Substitutions in a nanobody against an FeS cluster biogenesis domain-containing protein

The starting design is a 119-residue nanobody (VHH) modelled with all three CDR loops against an FeS cluster biogenesis domain-containing protein from Candidatus Lambdaproteobacteria. Every structure and effect on binding described here comes from computation, with no experiment behind it.

Target sequence, possibly one domain of the full protein: MFVITQRAAEQFLAALQEMPEEGLALRIFARRAEKGMAYNMGFDKAQAGDLEYQISGINVVVDPETDHNVTDMMIDFGQLDGAEQFIFANPQDQDPETCGSTAGSSSCGSGCTCG

Starting nanobody: QVQLQESGGGLVQAGGSLRLSCAASGTTVALHTTGWYRQAPGKQREWVAGIDMAGSTDYADFVKGRFTISRDNAKNTVFLQMNSLKPEDTAVYYCNRYIPRSRRGTGPWGKGTQVTVSS

Backbone model:
């Protein structure tokens, strides 16, 4: 089971309203990497073979491998490295939040020892 | 009213560098997949690089290793750092939000920013 906080869900719904195409879902992709988990996230239409969920009012699609990788994950939206952005808290990622998250490409700021 | 404004283009010698900016207003750039595209005279507009809602980046083969896309959420801006520029990189560069599967931009195209690479 996987959770989207109310703050994150509100942001996804607002972003969906900006899209010209209807019927879009939130696609999440998660793959085990050398250290921890690598994520992709974006809007897309559901495809055959997707696992479909409705979480906090958001239609979410994942492939079966991602479904295992995001079990017990939480997506939040809030302050990280001086800016509001999405936060992935995943027990399977094994990184404590000591470097300000999963060391994503958005993080090289004051929240982590990057400077 | 959603607006994406390109800037930072110019004339540069081959081997040089430029940094393009895509400043967003009326929208939050971190909530979308944003990409850079380019169009040379007489050619179709082509996808160059993208950054998604999770911050993951992707690149077209013809720019891999030379261009770097990034996002500054505090400035609500997406950047394209272009290094080792070649005359073939001469084009008008555009940013747009897109759906990753098709890589086609979903919003109206802006005026773009001209990049000219001389030998």
């Amino acid at each position: 089971m996987f959770v989207i906080t109310q703050r994150a869900a509100e942001q996804f719904l607002a972003a969906l309203q900006e899209m010209p195409e209807e019927g879009l879902a939130l696609r999440i992709f998660a793959r085990r990497a050398e250290k921890g988990m690598a994520y992709n996230m974006g809007f897309d239409k559901a495809q055959a073979g997707d696992l479909e969920y409705q979480i906090s009012g958001i239609n979410v699609v994942v492939d079966p491998e991602t479904d295992h990788n995001v079990t017990d994950m939480m997506i939040d939206f809030g302050q990280l490295d001086g800016a509001e952005q999405f936060i992935f808290a995943n027990p399977q990622d094994q990184d404590p939040e000591t470097c300000g998250s999963t060391a994503g490409s958005s993080s090289c700021g004051s929240g982590c020892t990057c400077g | 009213q959603v607006q994406l404004q390109e800037s930072g283009g110019g004339l540069v010698q081959a081997g040089g560098s430029l940094r393009l900016s895509c400043a967003a207003s009326g929208t939050t750039v971190a909530l979308h997949t944003t990409g850079w595209y380019r169009q040379a005279p007489g050619k179709q507009r082509e996808w160059v690089a993208g950054i998604d809602m999770a911050g993951s980046t992707d690149y077209a083969d013809f720019v891999k290793g030379r261009f770097t896309i990034s996002r500054d959420n505090a400035k609500n801006t997406v950047f394209l750092q272009m290094n080792s520029l070649k005359p073939e990189d001469t084009a008008v560069y555009y940013c747009n939000r897109y759906i990753p599967r098709s890589r086609r931009g979903t919003g109206p195209w802006g005026k773009g920013t001209q990049v000219t690479v001389s030998s």

Numbering is sequential along each chain, with no antibody scheme applied. In CDR1, Leu31 rests on target Gln11, Phe77 and Phe86, while Thr27 and His32 hydrogen bond to target Glu18 on a helix. CDR2 lies along the target strand running from Tyr39 to Asp44, with Met53 among hydrophobic side chains. In CDR3, Arg97 pairs with target Glu18, Ile99 and Thr106 touch the loop after the helix, and Arg101 reaches target Asp44 and Gln47.

Each design is built on, and compared with, the best one so far, called the template. All substitutions are in the nanobody.

1. p.Asp52Asn is predicted to diminish binding sharply. Asp52 in CDR2 packs against target Asn40 and Met41, hydrogen bonding to Asn40 and to the Met41 backbone. Asn52 keeps only the hydrogen bond to Asn40, and nanobody Ile99 also loses touch with target Leu24. The two side chains are nearly the same size, but asparagine trades an acceptor oxygen for a donor and drops the charge, which may spoil the fit to the strand. Asp52 stays.

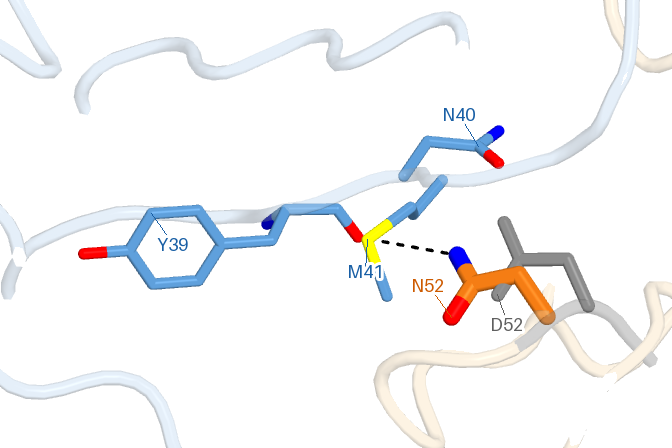
Close-up of p.Asp52Asn by target Tyr39, Asn40 and Met41, with the old side chain gray, the new one orange and the target's residues blue. Here and below, any dashes link polar atoms that lie close in one sampled model; the text goes by what most predictions agree on, which may be fewer bonds.

2. p.Thr28Arg is computed to be favorable. Thr28 in CDR1 has no lasting contact with the target, whereas Arg28 lies against target Phe77 and forms a salt bridge with Glu84. Arginine plausibly suits this spot because its long stem can cover an aromatic ring while its charged tip reaches a carboxylate. A second salt bridge appears between nanobody Arg104 and target Glu21. This design becomes the template.

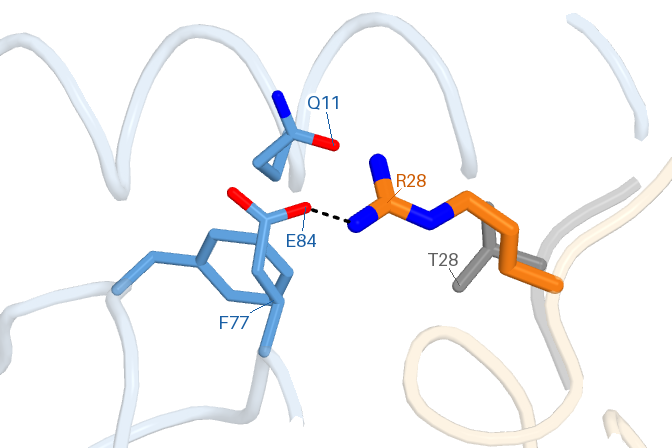
The p.Thr28Arg site with target Gln11, Phe77 and Glu84.

3. With p.Met53Trp, predicted affinity is far lower. Met53 in CDR2 nestles among target Phe12, Leu26, Met41, Gly42, Phe43 and Phe86, and shares a backbone hydrogen bond with Met41. The tryptophan version cannot be placed on the target with confidence, so its contacts are unknown. A rigid double ring probably cannot fit a pocket that flexible methionine adapts to. The template is unchanged.

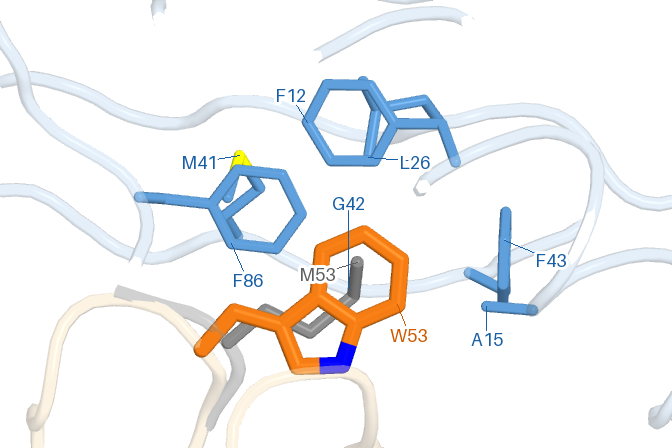
Position 53 in p.Met53Trp, with target residues including Phe12, Leu26, Met41, Phe43 and Phe86.

4. p.Ser56Leu is computed to be strongly unfavorable. In the template, Ser56 of CDR2 hydrogen bonds to the backbone of target Tyr39. Leucine has no side-chain group for that bond and leans on target Asn40 instead. This modest exchange does not by itself explain so large a drop. Serine is kept.

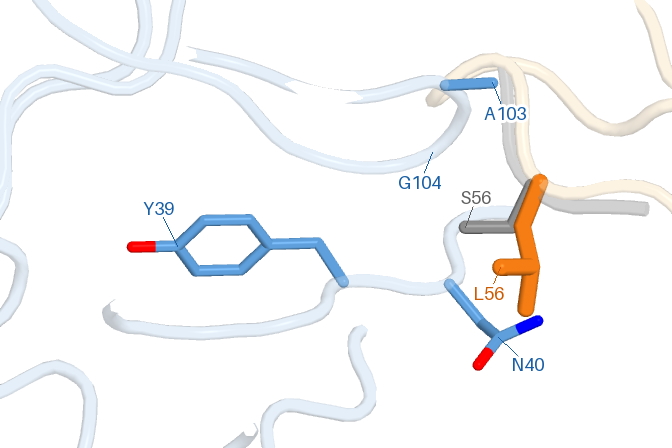
A view of p.Ser56Leu with target Tyr39, Asn40, Ala103 and Gly104.

5. p.Ala54Leu lowers predicted affinity. Ala54 in CDR2 sits against target Tyr39, Asn40 and Phe88, and leucine keeps all three while adding Met41. Its neighbor Met53, however, loses target Phe12. Nanobody Leu31 shifts from target Gln11 to Ala15, His32 shifts its packing from target Glu18 to Met19, and Arg97 gains a bond to the Glu18 backbone. The extra bulk seems to nudge the nanobody out of position, so an added local contact brings no net benefit. Ala54 remains.

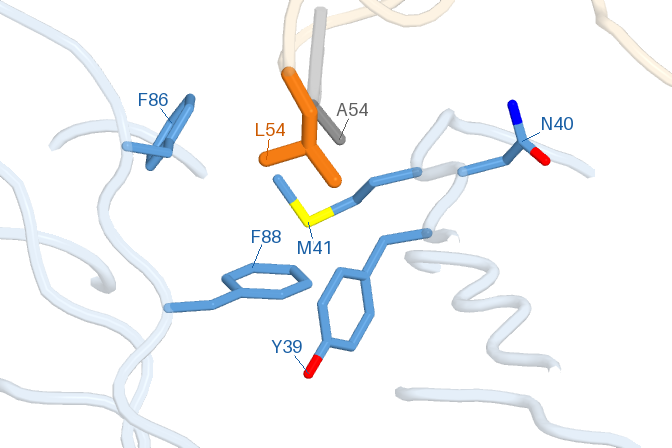
The p.Ala54Leu substitution among target Tyr39, Asn40, Met41, Phe86 and Phe88.

6. Together, p.Met53Ile and p.Ala54Gly are predicted to diminish binding greatly. Ile53 holds the backbone hydrogen bond and most of the pocket but no longer reaches target Leu26. Gly54 gives up target Tyr39 and Asn40 and only grazes Phe88. CDR1 shifts as in design 5, and nanobody Arg97 exchanges its salt bridge with target Glu18 for a bond to that residue's backbone. Thinner packing is a likely cause, though the share of each substitution is unknown. Neither is carried forward.

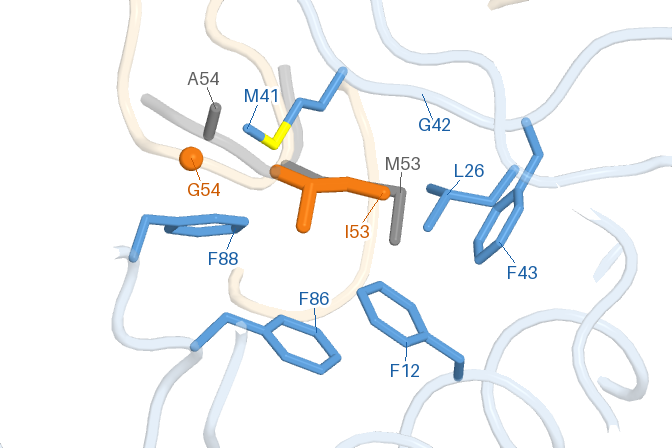
The pair p.Met53Ile and p.Ala54Gly with target Phe12, Leu26, Met41, Phe43, Phe86 and Phe88.

7. The combination of p.Arg28Phe and p.Arg104His is computed to be unfavorable. Phe28 touches target Phe77 and Glu84 but cannot form a salt bridge. In CDR3, His104 makes no persistent contact where arginine pairs with target Glu21. Nanobody Thr27 and His32 also let go of target Glu18. Removing two positive charges facing an acidic surface could explain the result, but their effects cannot be separated. Both arginines stay.

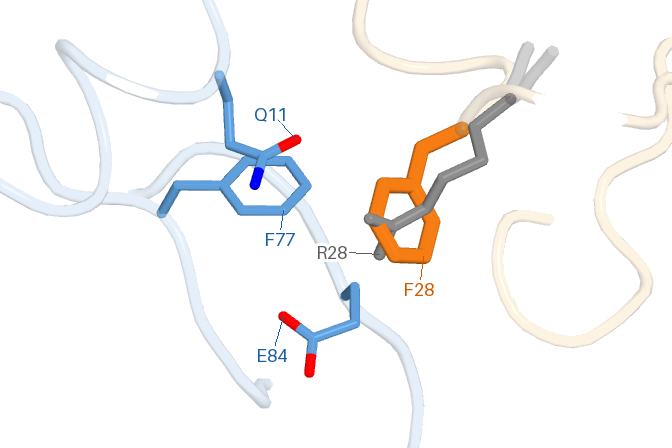
Close-up of p.Arg28Phe with target Gln11, Phe77 and Glu84.

8. Predicted affinity is much lower with p.Arg28Ile and p.Ser56Glu. Ile28 retains target Phe77 without the Glu84 salt bridge, and Glu56 swaps the hydrogen bond to the target Tyr39 backbone for contact with Asn40. Nanobody Thr27 and His32 again release target Glu18, as in the previous design that replaces Arg28. That recurrence hints that Arg28 helps seat CDR1, although the new negative charge at position 56 may also contribute to the drop. The template stands.

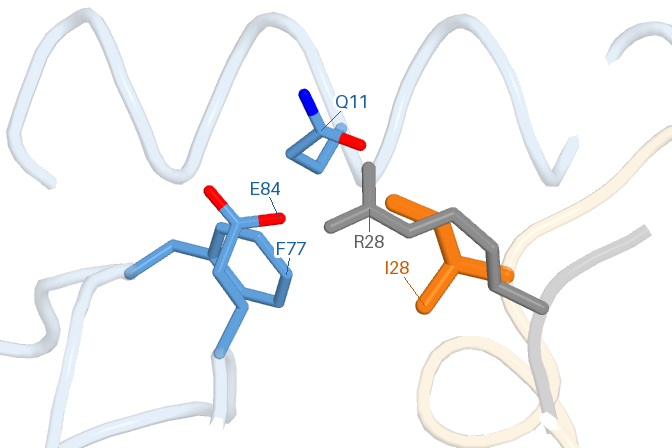
The p.Arg28Ile site beside target Gln11, Phe77 and Glu84.

9. p.Ser56Trp is computed to be about neutral. Like leucine in design 4, tryptophan gives up the hydrogen bond to the target Tyr39 backbone and rests on Asn40. That bond therefore appears dispensable, and bulk alone cannot be leucine's problem. The broad ring might compensate by covering more surface, but the contacts do not distinguish the two cases. With no clear gain, Ser56 is retained.

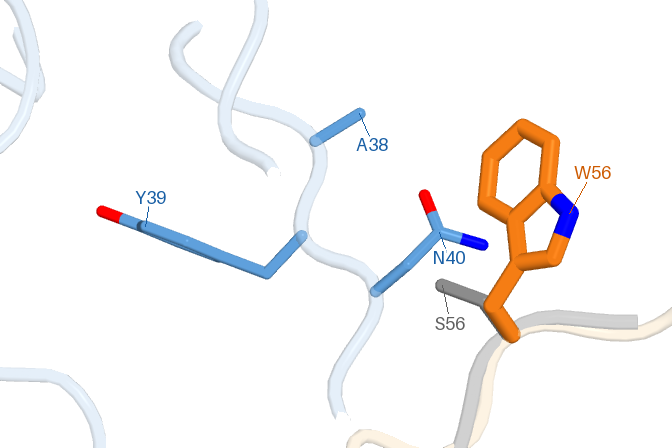
A view of p.Ser56Trp with target Ala38, Tyr39 and Asn40.

10. p.His32Phe with p.Arg101Leu is predicted to boost binding. Phe32 gives up histidine's contacts with target Glu18, including the hydrogen bond, and packs on Ala15 and Met19. Arg101 has a salt bridge to target Asp44 but sits close to the like charge of target Arg27. Leu101 lies against target Arg27, Asp44 and Gln47, and bonds to Asp44 through its backbone. Elsewhere, nanobody Val2 and Pro100 pick up target Glu18 and Gly42 respectively, Leu31 leaves target Gln11, and Arg97 trades its salt bridge for a bond to the target Glu18 backbone. Better hydrophobic packing, relief of charge repulsion or both could be responsible. The pair enters the template.

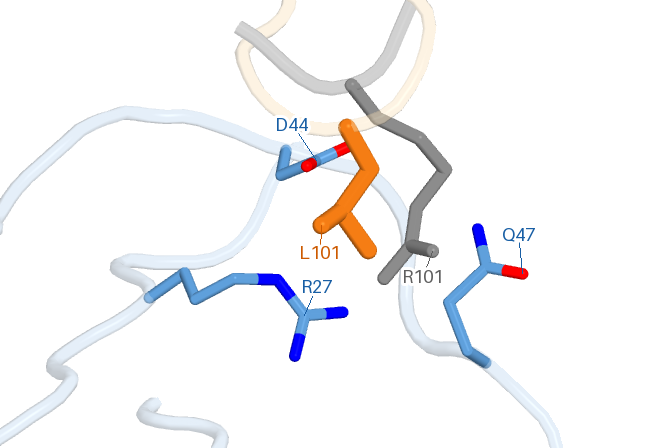
The p.Arg101Leu substitution with target Arg27, Asp44 and Gln47.

11. p.Arg97Glu is predicted to diminish binding severely. Arg97 in CDR3 hydrogen bonds to the backbone of target Glu18, while Glu97 merely brushes target Met19 and Pro20. Nanobody Val2 and Thr27 lose target Glu18, and Phe32 loses target Ala15. Glutamate cannot donate that hydrogen bond, and its charge is probably repelled by Glu18, loosening the hold on the helix. Arg97 is kept.

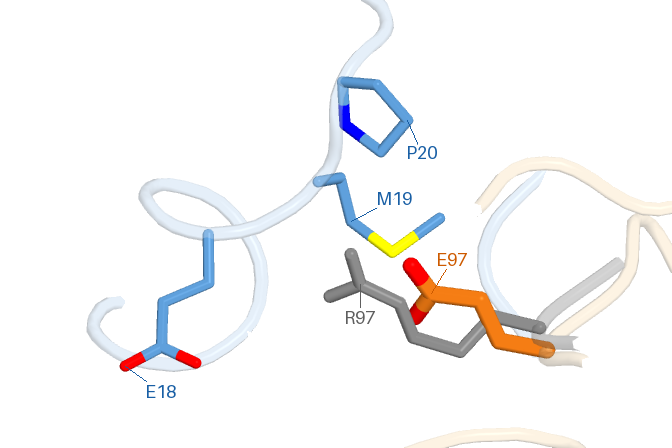
Close-up of p.Arg97Glu near target Glu18, Met19 and Pro20.

12. Pairing p.Met53Leu with p.Ala54Glu is computed to be highly unfavorable. Leu53 still meets target Phe12, Met41, Phe43 and Phe86, but loses Gly42 and the backbone hydrogen bond to Met41. Glu54 touches only target Phe88, leaving Tyr39 and Asn40. A branched side chain in the pocket or a charge beside aromatic rings could each pull CDR2 away from the strand, and this design cannot tell them apart. Both are dropped.

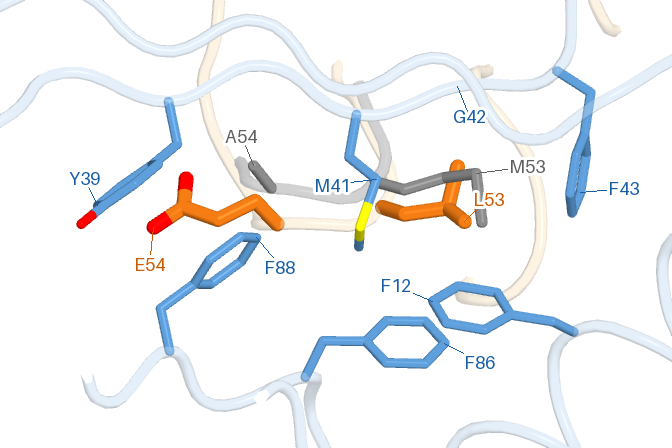
The pair p.Met53Leu and p.Ala54Glu with target Phe12, Tyr39, Met41, Gly42, Phe43, Phe86 and Phe88.

13. With p.Pro100Phe, predicted affinity is higher. Pro100 in CDR3 touches only target Gly42 and Asp44. Phe100 keeps these, extends over target Arg27, Phe29, Asn40 and Met41, and forms a backbone hydrogen bond with Phe43. The gain likely has two sources: the ring covers the sheet above a glycine, where there is room, and replacing proline supplies a backbone NH. Nanobody Leu31, Phe32 and Met53 regain target Gln11, Glu18 and Leu26 respectively. In exchange, nanobody Val2 leaves target Glu18, Arg97 loses its bond to that residue's backbone, and Leu101 leaves target Gln47. This is the new template.

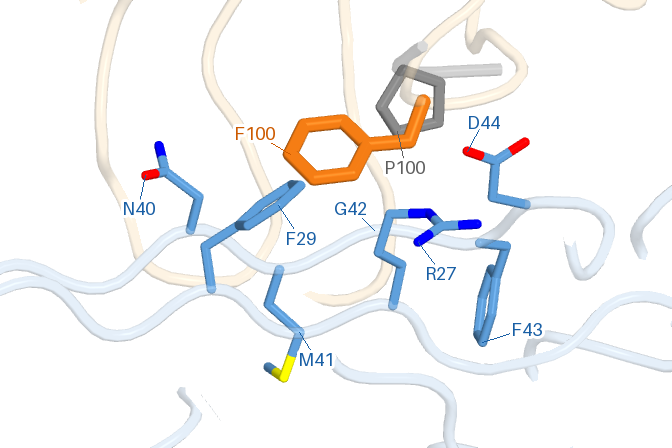
The p.Pro100Phe site with target Arg27, Phe29 and Asn40 through Asp44.

14. p.Arg28Thr plus p.Met53Ile is predicted to diminish binding. Restoring threonine removes the contacts with target Phe77 and Glu84, along with a hydrogen bond that Arg28 now makes to Gln11. Ile53 keeps its backbone bond but misses target Phe12 and Leu26. Nanobody Leu31 slips from target Gln11 and Phe77 to Ala15. Design 2 suggests that losing the arginine matters, and poorer filling of the pocket may add to it. Neither substitution is adopted.

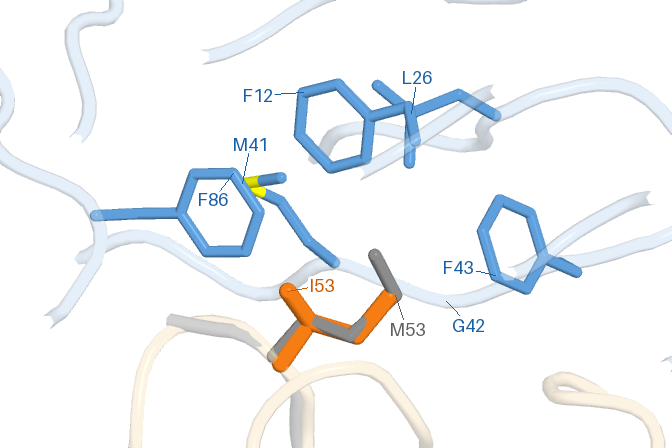
A view of p.Met53Ile with target Phe12, Leu26, Met41, Gly42, Phe43 and Phe86.

15. p.Thr27Gln leaves predicted affinity essentially unchanged. Thr27 in CDR1 hydrogen bonds to target Glu18, whereas Gln27 only skims target Ala14, Ala15 and Glu18. Nanobody Phe32 loses target Ala15, Glu18 and Met19, while Arg97 regains its bond to the Glu18 backbone. The contacts do not explain why these losses cost so little. Thr27 stays.

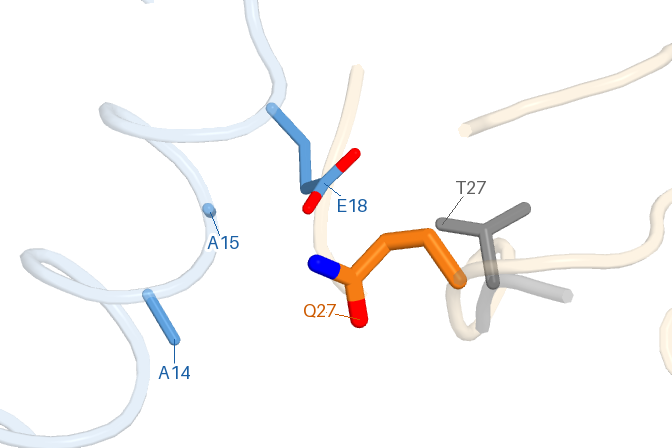
Close-up of p.Thr27Gln by target Ala14, Ala15 and Glu18.

16. p.Thr27Ser with p.Leu101Tyr is computed to be unfavorable. Ser27 preserves the hydrogen bond to target Glu18. Tyr101 keeps the backbone bond to target Asp44 but loses leucine's packing on Arg27, Phe29 and Asp44. Nanobody Phe32 and Arg97 change as in design 15, where the same shifts are tolerated. That makes a poorly fitting tyrosine the likelier cause, although neither substitution is tested alone. The template is retained.

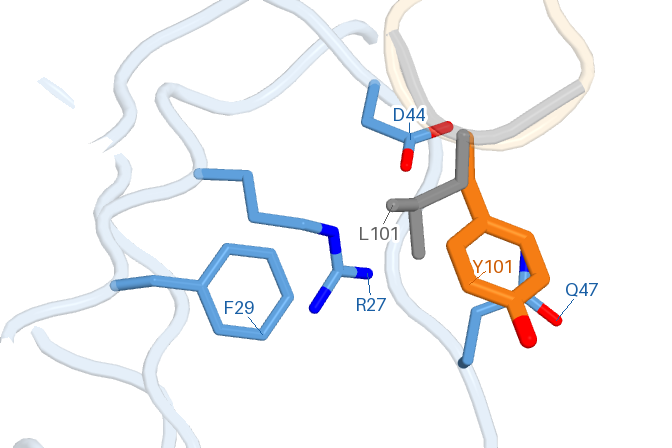
The p.Leu101Tyr substitution with target Arg27, Phe29, Asp44 and Gln47.

The best design overall is design 13, carrying p.Thr28Arg, p.His32Phe, p.Pro100Phe and p.Arg101Leu. Its predicted affinity is far higher than that of the starting nanobody, and its interface is modelled with confidence.

Final nanobody: QVQLQESGGGLVQAGGSLRLSCAASGTRVALFTTGWYRQAPGKQREWVAGIDMAGSTDYADFVKGRFTISRDNAKNTVFLQMNSLKPEDTAVYYCNRYIFLSRRGTGPWGKGTQVTVSS

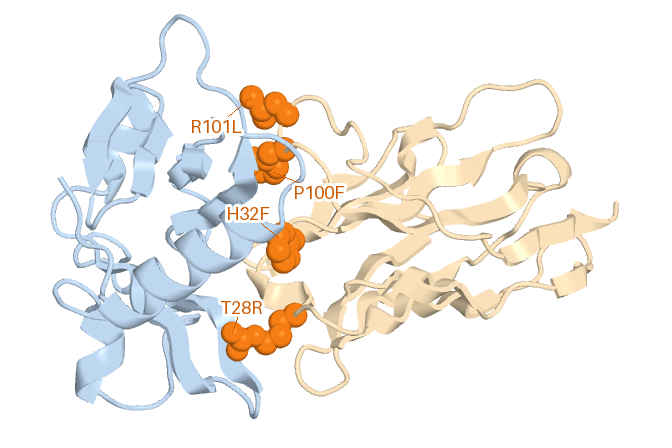
The whole final complex, with the target pale blue, the nanobody pale orange and the side chains that differ from the start as orange spheres.

For this target, the predictions favor a binder that grips the strand from Tyr39 to Asp44 with both backbone hydrogen bonds and closely fitted side chains. In CDR2, that means aspartate at 52, flexible methionine at 53 in the pocket lined by target Phe12, Leu26, Phe43 and Phe86, and a small alanine at 54. In CDR3, they favor phenylalanine at 100 over target Gly42 and Phe29, with leucine at 101 beside target Arg27. CDR1 adds hydrophobic cover through Leu31, which is never varied, and Phe32, whose support comes only from its pairing with Leu101.

Around this core, the predictions favor arginines facing the target's glutamates: position 28 toward Glu84, 97 toward Glu18 and, less certainly, 104 toward Glu21. Position 27 tolerates glutamine and position 56 tolerates tryptophan, neither with a computed gain. The substitutions to avoid are asparagine at 52, tryptophan at 53, leucine at 54 or 56, and glutamate at 97. Branched residues at 53, glycine at 54, glutamate at 54 or 56, and tyrosine at 101 also look unpromising, though each is seen only alongside another change.